Engineer: The target is a DUF4160 domain-containing protein from Vibrio.

Target sequence: MIAVQRDYTLQDAKHFHAHIEVKVCGTIEVDISETDDHFTADLDHVEFKQMGDKTKVIVITEEDHKKWQLILDRRDAAQLHNDVDNAVEEFEILMNDLS

Starting minibinder sequence: NEFSEFFKERGIRVIRERVEEKENHIELYFEVELTDEEEEELDRFLDELAMKGEIAYWSKRPYVDEEGRKLYRLRIVMRKQ

Computed backbone of the complex, before any changes:
Amino acid sequence: MIAVQRDYTLQDAKHFHAHIEVKVCGTIEVDISETDDHFTADLDHVEFKQMGDKTKVIVITEEDHKKWQLILDRRDAAQLHNDVDNAVEEFEILMNDLS
Amino acid sequence: NEFSEFFKERGIRVIRERVEEKENHIELYFEVELTDEEEEELDRFLDELAMKGEIAYWSKRPYVDEEGRKLYRLRIVMRKQ
Repeated sequence: MIAVQRDYTLQDAKHFHAHIEVKVCGTIEVDISETDDHFTADLDHVEFKQMGDKTKVIVITEEDHKKWQLILDRRDAAQLHNDVDNAVEEFEILMNDLS
Repeated sequence: NEFSEFFKERGIRVIRERVEEKENHIELYFEVELTDEEEEELDRFLDELAMKGEIAYWSKRPYVDEEGRKLYRLRIVMRKQ
């Protein structure tokens, strides 16, 4: 699988919308519909912090060292976490084959 | 706003502050000098507001100014009303 695409609602009062792509090349891309914000980071710069029934997803973009923080519900965050873990594993297998 | 009060109560130096009202949301911008402890306090404050649904998402970028001070640029996205 080249990329996994997900559409999530953020856990603010209006439920902003995030389109997230987890790519086998080892990156995550995030687009926020309401603001047209777009950022990309390596999968090893994605962190998850559980906050009750919600989870804070932390994405650190390499080029400007900006730390982006968004809140997903717990189920969506678990799905994303699994997607990230799977993609990291696939990327490491690929890199080992190329060495 | 809540962030200005947060900074003032703690004696945090605010270099720049801006509010931009957009069609569908509000963007708050701050440029502040924070110690490590103050950054942790700010992170907890932001988490609190996010759990209440007041913030859509936010970003924080560290940088060093020409005088060698460790500063942070904050962008906080809230919905209107």

Analyst: All structures and binding outcomes here are computed predictions, and none has been checked by experiment.

Engineer: The first step is Tyr57Asp, in the binder's third strand. What happens?

Analyst: Predicted binding is much weaker, so the starting design remains the baseline for comparison. Tyr57 lies against the target's Leu10, Ile32, Trp68 and Leu70 and hydrogen bonds to its Thr35 and Asp37. The variant cannot be placed reliably on the target, so its contacts are unknown. A short, negative side chain probably suits neither the hydrophobic patch nor the acid beside it.

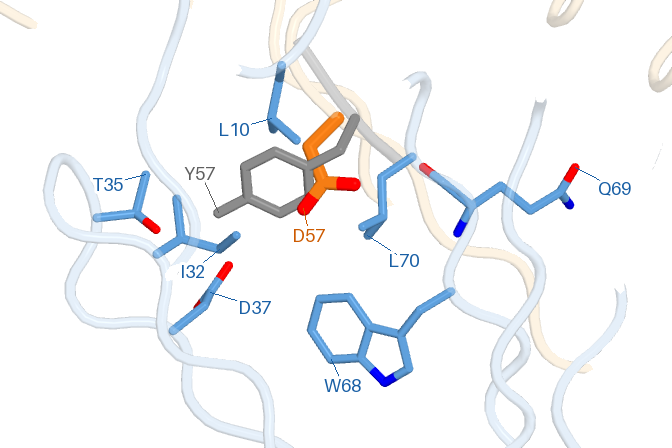
Tyr57Asp overlaid on the earlier pose, with the old side chain gray, the new one orange and target residues including Ile32, Asp37 and Trp68 blue. Here and below, any dashes link polar atoms that lie close in one sampled model; some don't hold up in repeat predictions, and the text doesn't count them.

Engineer: What about Asp43Glu, in the binder's second helix?

Analyst: The modelled interface improves, and Glu43 enters the baseline. Asp43 only grazes target Gln69, whereas glutamate forms a salt bridge with target Lys67. The extra methylene plausibly brings the same charge within reach of a partner. Nearby, binder Asp47 trades a salt bridge with target Lys49 for a hydrogen bond to target Gln69, and binder Trp58 shifts from the target's Lys56 and Ile71 to its Lys67.

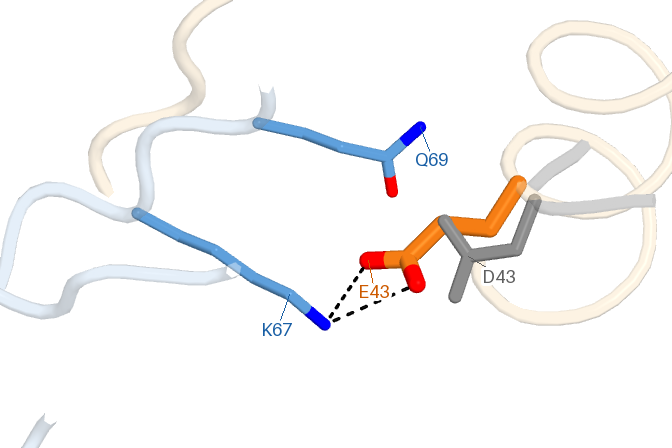
Asp43Glu with target Lys67 and Gln69.

Engineer: One turn along that helix, how does Asp47Asn fare?

Analyst: It is predicted to weaken binding and is not kept. Asparagine preserves the hydrogen bond to target Gln69 but loses the packing and salt bridge with target Lys56. In this baseline, giving up that interaction with little in return seems to be the cost.

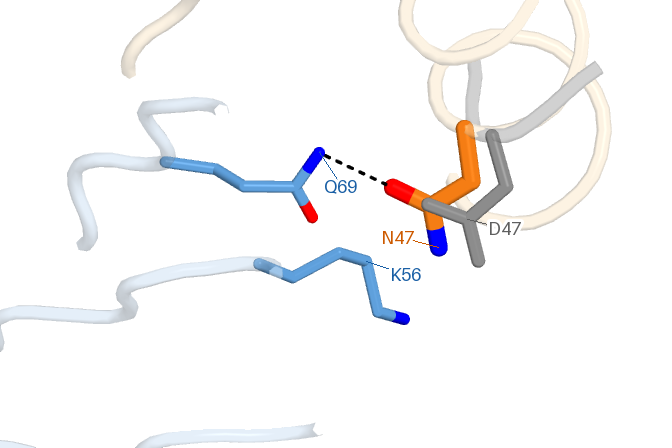
Asp47Asn with target Lys56 and Gln69.

Engineer: What does Ala56Gly do in the third strand?

Analyst: Predicted binding is essentially unchanged, and Ala56 stays. Its methyl group rests on the target's Asp12 and Phe16, which glycine hardly reaches. The binder's Tyr57 and Arg79 both gain contact with that phenylalanine, which may compensate.

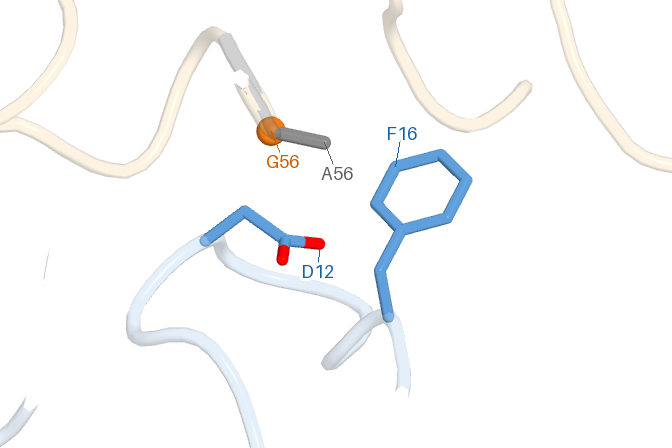
Ala56Gly with target Asp12 and Phe16.

Engineer: And Gln81Glu, at the binder's C-terminus?

Analyst: The variant is expected to bind about as well as the baseline and is not adopted. Neither side chain has a lasting contact with the target, so the added charge has no evident partner.

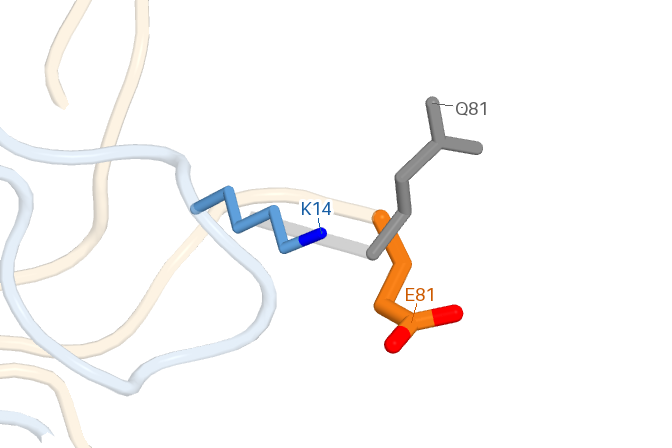
Gln81Glu with target Lys14.

Engineer: Back in the third strand, what comes of Lys60Arg?

Analyst: Predicted binding is reduced, so Lys60 remains. This position pairs with target Lys67 through a hydrogen bond between backbones. Arginine keeps the bond but brings its positive side chain against that lysine. Binder Glu43 switches its salt bridge from target Lys67 to target Lys56, binder Trp58 also leaves Lys67, and binder Asp47 loses its bond to target Gln69. Repulsion and this rearrangement may both contribute.

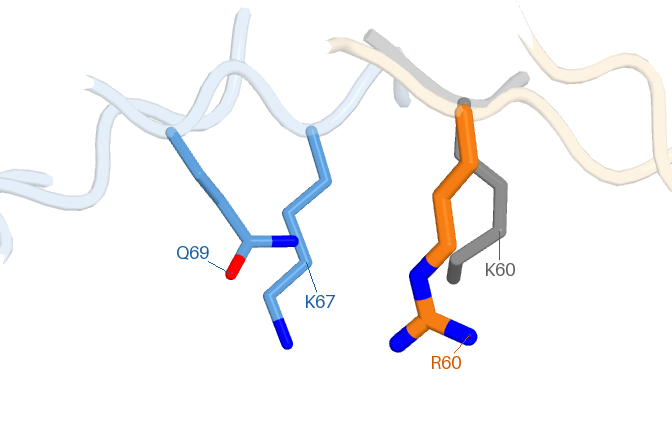
Lys60Arg with target Lys67 and Gln69.

Engineer: How does Lys60Ala compare with the baseline?

Analyst: It too is expected to be a weaker binder and is set aside. The backbone bond survives, but binder Trp58 again loses target Lys67, and binder Asp47 again loses its bond to target Gln69. Since alanine has no charge, repulsion cannot explain both results. Lysine may instead help to hold the neighboring contacts in a favorable arrangement.

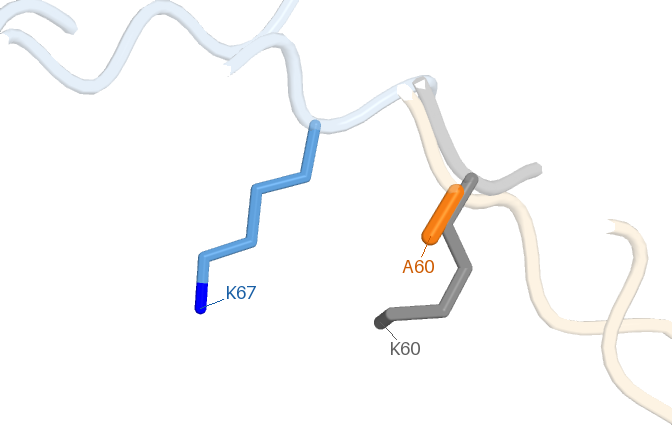
Lys60Ala with target Lys67.

Engineer: Further along the strand is Val64Ile. What is its effect?

Analyst: Predicted binding stays about level, and the baseline keeps valine. Neither residue engages the target consistently, so one more methyl group has little to act on.

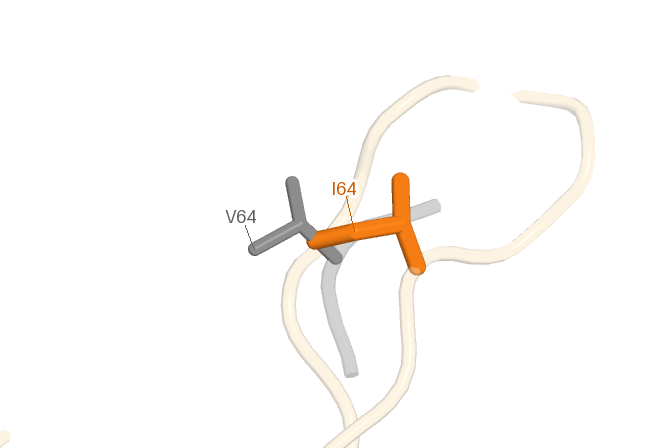
Val64Ile, with no target residue near enough to draw.

Engineer: This step combines Ala56Tyr + Arg61Asn, both in the third strand. What follows?

Analyst: Together they leave predicted binding about the same, and neither is carried forward. Tyr56 keeps contact with target Phe16 and reaches the target's Leu10 and Gln11 in place of Asp12. Asn61 still meets target Lys66 but loses arginine's contact with target Asp64. Hydrogen bonds form from the binder's Ala50 and Ile55, while those from its Asp47 and Met51 disappear. Gains and losses may cancel, though the two substitutions cannot be judged separately.

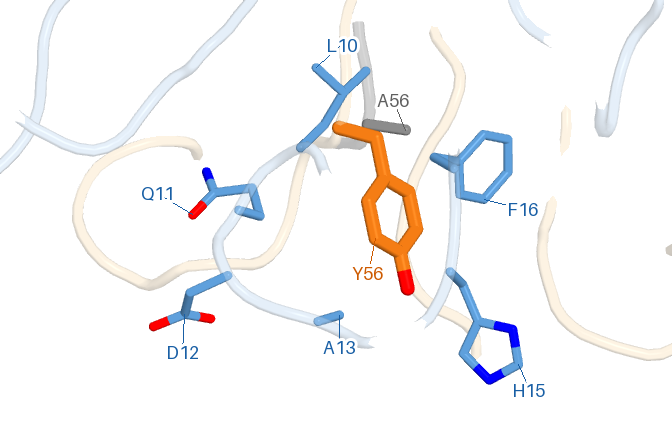
Ala56Tyr with target residues including Leu10, Gln11, Asp12 and Phe16.

Engineer: In the binder's fourth strand, what does Val77Ala do?

Analyst: The modelled interface deteriorates, so alanine is not adopted. Both residues touch target Phe16, and that contact alone does not explain the result. The smaller side chain may fill the space less well, and binder Arg75 now lies near the like charge of target Lys66.

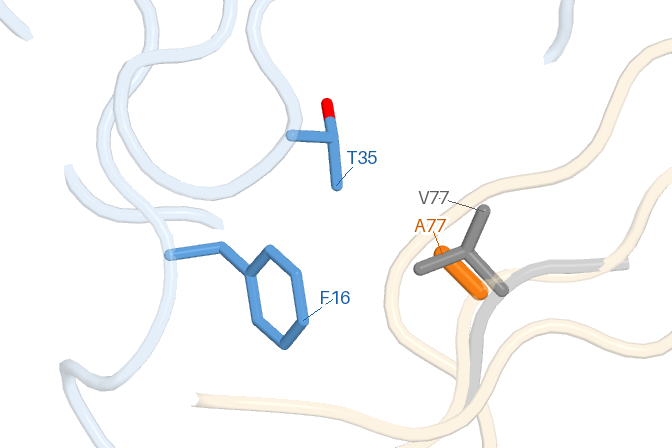
Val77Ala with target Phe16 and Thr35.

Engineer: What about Ile55Val, in the loop before the third strand?

Analyst: There is no appreciable change in predicted binding, and Ile55 stays. Isoleucine only brushes target Asp12, and valine has no persistent contact, so there appears to be little to lose by trimming it.

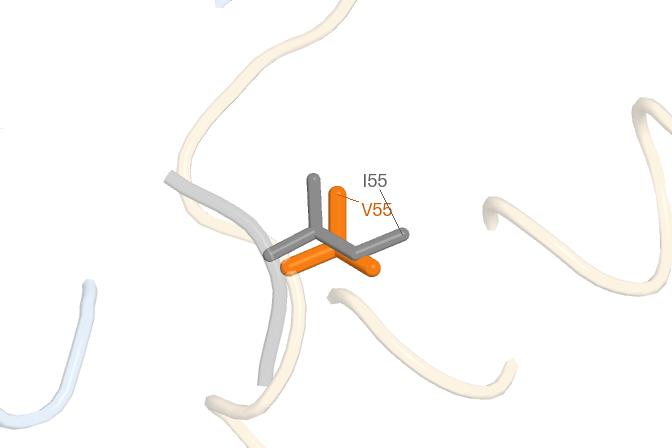
Ile55Val, with no target residue within drawing range.

Engineer: Returning to the fourth strand, how does Val77Arg fare?

Analyst: Predicted binding is stronger, and Arg77 joins Glu43 in the baseline. Valine's contact with target Phe16 gives way to a salt bridge with target Asp37, which binder Arg75 relinquishes. Binder Tyr57 now covers that phenylalanine, and binder Asn24 gains contact with target Glu34. Position 77 may be the better place from which to reach the aspartate, enough to outweigh the nearby positive charge of target Lys66 and the loss of backbone hydrogen bonds at the binder's Met51 and Gly53.

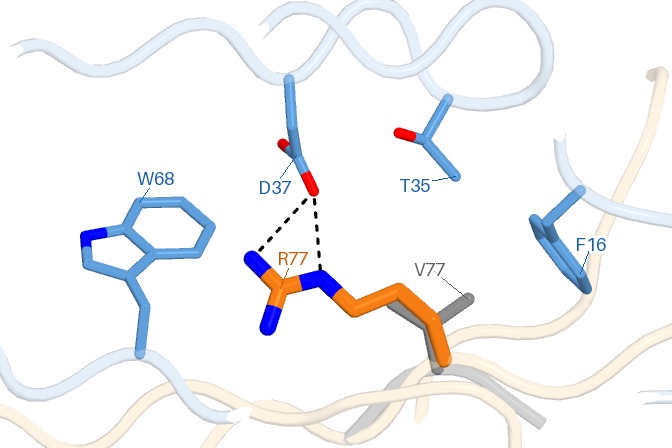
Val77Arg with target Phe16, Thr35, Asp37 and Trp68.

Engineer: What happens with Glu43Arg + Arg61Lys, in the second helix and third strand?

Analyst: The pair is predicted to weaken binding, and the baseline stands. Arg43 loses glutamate's salt bridge to target Lys67 and finds no stable replacement. Lys61 only skims the target's Asp64 and His65, where arginine rests against its Asp64 and Lys66. The binder also sits differently on the target. Reversing a charge that faces a lysine is a plausible cause, but either substitution could contribute.

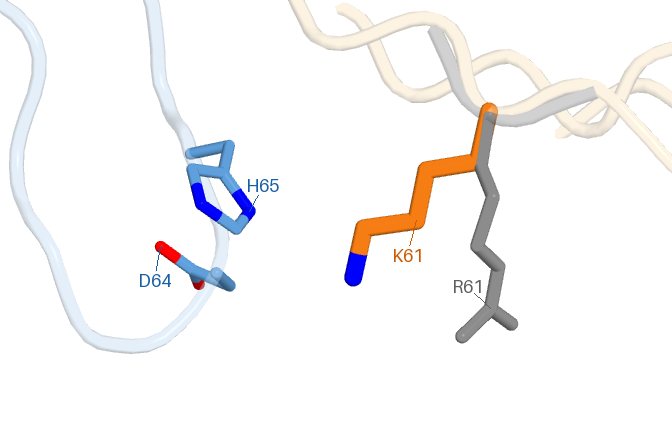
Arg61Lys with target Asp64 and His65, the old binder overlaid on the new pose.

Engineer: And Asn24Glu, in a binder loop?

Analyst: Predicted binding is greatly reduced, so Asn24 is retained. The neutral asparagine lies against target Glu34, but glutamate makes only glancing contact with the target's Glu34 and Thr35, and the binder adopts a different pose. This stretch of the target also carries Asp36 and Asp37, so another negative charge is probably repelled.

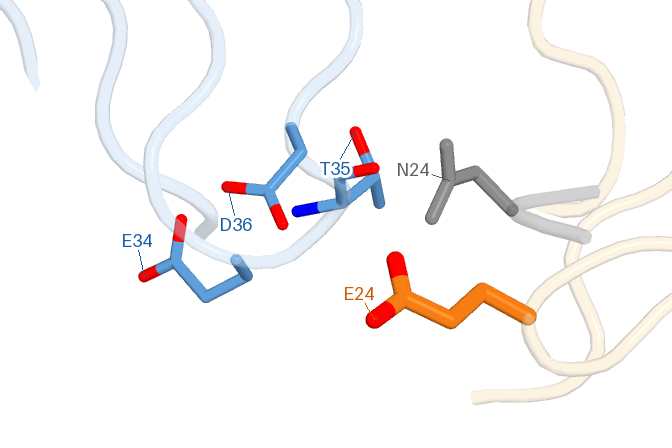
Asn24Glu with target Glu34, Thr35 and Asp36, the old binder overlaid on the new pose.

Engineer: How about Tyr57Phe + Arg79Lys, in the third strand and the C-terminal loop?

Analyst: This variant is expected to be a weaker binder and is not kept. Phenylalanine has the same neighbors as tyrosine, but without the hydroxyl it loses the hydrogen bonds to the target's Thr35 and Asp37. Lys79 still touches the target's His15 and Phe16 but lacks arginine's salt bridge to its Asp12. Either polar loss could matter, and this step does not separate them.

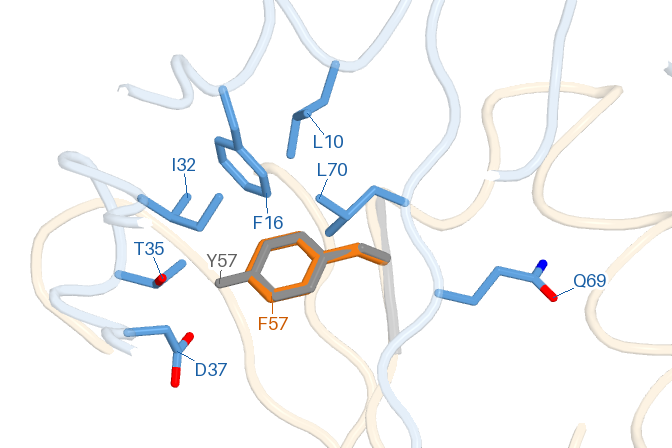
Tyr57Phe with target residues including Phe16, Ile32, Thr35 and Asp37.

Engineer: What do Arg61His + Arg77Tyr do, in the third and fourth strands?

Analyst: The modelled interface deteriorates sharply, and both arginines stay. His61 preserves the contacts with the target's Asp64 and Lys66. Tyr77 lies against the target's Phe16 and Thr35 and offers its Asp37 a hydrogen bond in place of the salt bridge. The lost charge pairing is a reasonable suspect, although histidine also removes most of the positive charge near target Asp64.

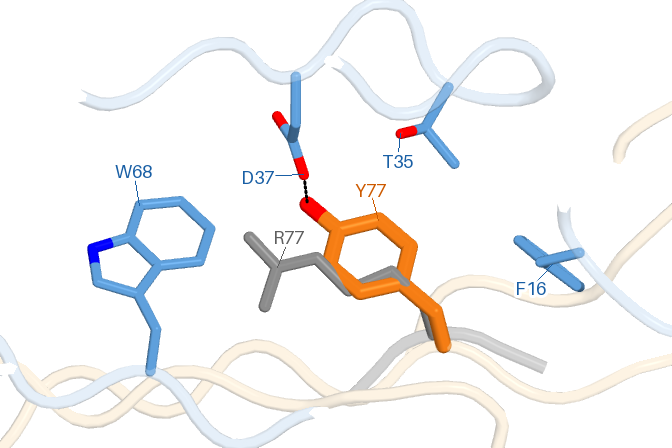
Arg77Tyr with target Phe16, Thr35, Asp37 and Trp68.

Engineer: In the same two strands, what comes of Ala56Trp + Arg77Lys?

Analyst: Predicted binding is far weaker, and neither is adopted. In the baseline, Ala56 touches target Phe16 and Arg77 pairs with target Asp37, but the variant has no dependable placement to compare. Tryptophan might be too bulky, although tyrosine is tolerated there in the earlier pair. Lysine keeps the charge but might not reproduce arginine's reach and hydrogen bonding.

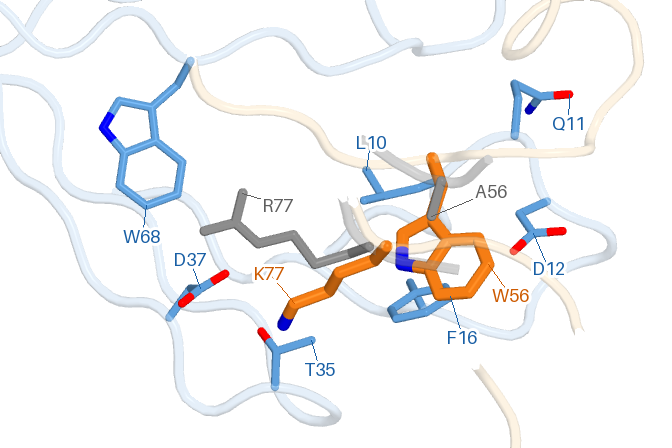
Ala56Trp + Arg77Lys overlaid on the earlier pose, with target residues including Asp12, Phe16, Asp37 and Trp68.

Engineer: What is the effect of His25Tyr, next to Asn24 in the binder's loop?

Analyst: It is predicted to weaken binding, so His25 remains. Tyrosine keeps histidine's contacts with the target's Phe16 and Thr35 and extends to its Glu34, which binder Asn24 no longer touches. The larger ring may displace its neighbor. The binder's Met51 and Gly53 regain their backbone hydrogen bonds, however, so the contacts give no clear explanation.

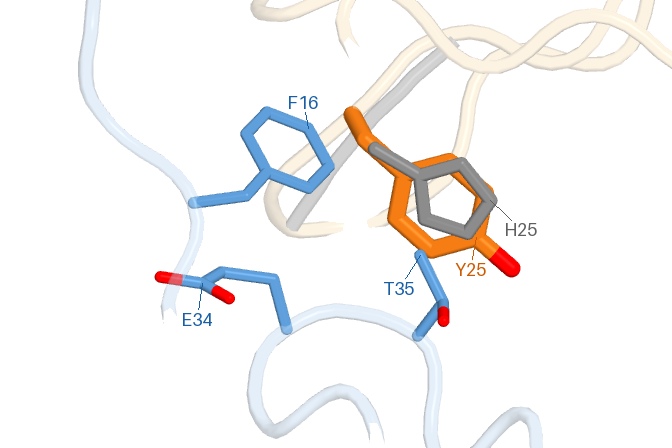
His25Tyr with target Phe16, Glu34 and Thr35.

Engineer: How does Asp47Thr + Tyr57Leu fare, in the second helix and third strand?

Analyst: Predicted binding is improved, and both enter the baseline. Thr47 keeps the contact with target Met51 and the hydrogen bond to target Gln69 but gives up the salt bridge to target Lys56. Leu57 sits against the target's Ile32 and Trp68, without tyrosine's hydrogen bonds or wider reach.

Those local losses do not explain the gain. Elsewhere, binder Met51 reaches target Ile71 and recovers its backbone hydrogen bond to target Lys54, and binder Gly53 pairs again with the backbone of target Ala13. The new combination may let the surfaces settle together better, though the same bonds return with His25Tyr without a net benefit. Neither substitution can be credited alone.

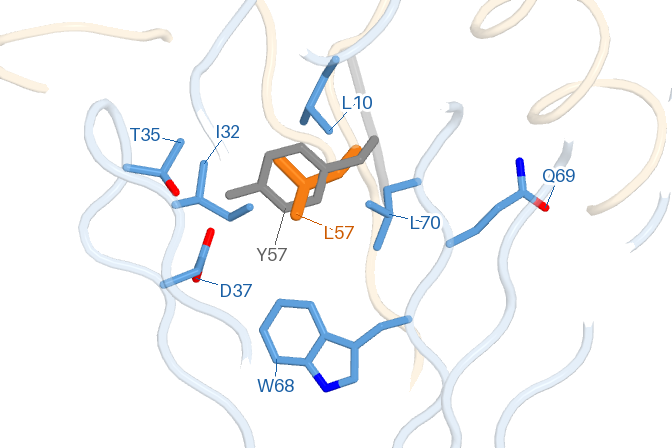
Tyr57Leu with target residues including Ile32, Thr35, Asp37 and Trp68.

Engineer: Which design is best overall?

Analyst: The one carrying Asp43Glu + Asp47Thr + Tyr57Leu + Val77Arg. It is expected to be a much stronger binder than the starting design, and its interface is modelled with confidence.

Final sequence: NEFSEFFKERGIRVIRERVEEKENHIELYFEVELTDEEEEELERFLTELAMKGEIALWSKRPYVDEEGRKLYRLRIRMRKQ

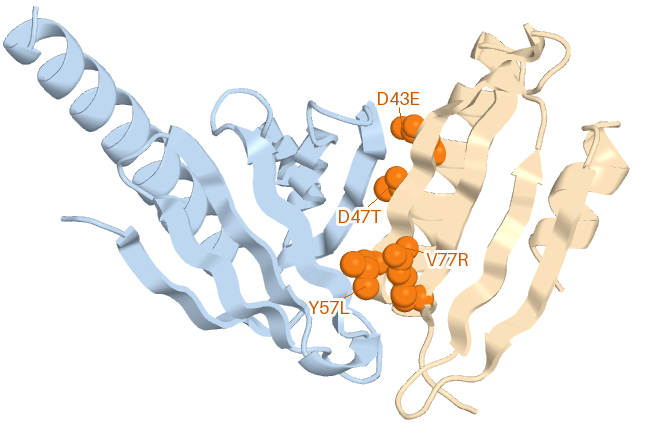
The final complex, with the target pale blue, the binder pale orange and the side chains that differ from the start as orange spheres.

Engineer: What does this target want from a binder?

Analyst: The predictions favor a binder strand paired with the target's own, with the backbones of binder Trp58 and Lys60 bonded to target Gln69 and Lys67. Lysine is preferred to arginine or alanine at binder position 60, even though the bond is through the backbone. Position 57 appears to need a hydrophobic side chain against the target's Ile32 and Trp68. Leucine serves when accompanied by Thr47, which hydrogen bonds to target Gln69, so neither an aromatic ring at 57 nor a charge at 47 is indispensable.

Around that strand, the predictions favor complementary charges with enough reach: glutamate at binder position 43 for target Lys67, and arginine at 77 for target Asp37. The binder's Asn24 and His25 suit the surface around the target's Glu34 and Thr35. Modest substitutions at binder positions 55, 56, 64 and 81 make little difference.

Among single substitutions, the predictions most strongly disfavor aspartate at 57 and glutamate at 24, and they also count against asparagine at 47, alanine at 77 and tyrosine at 25. Replacing Glu43 or Arg77 with the other residues tried looks risky too, though that evidence comes partly from paired substitutions.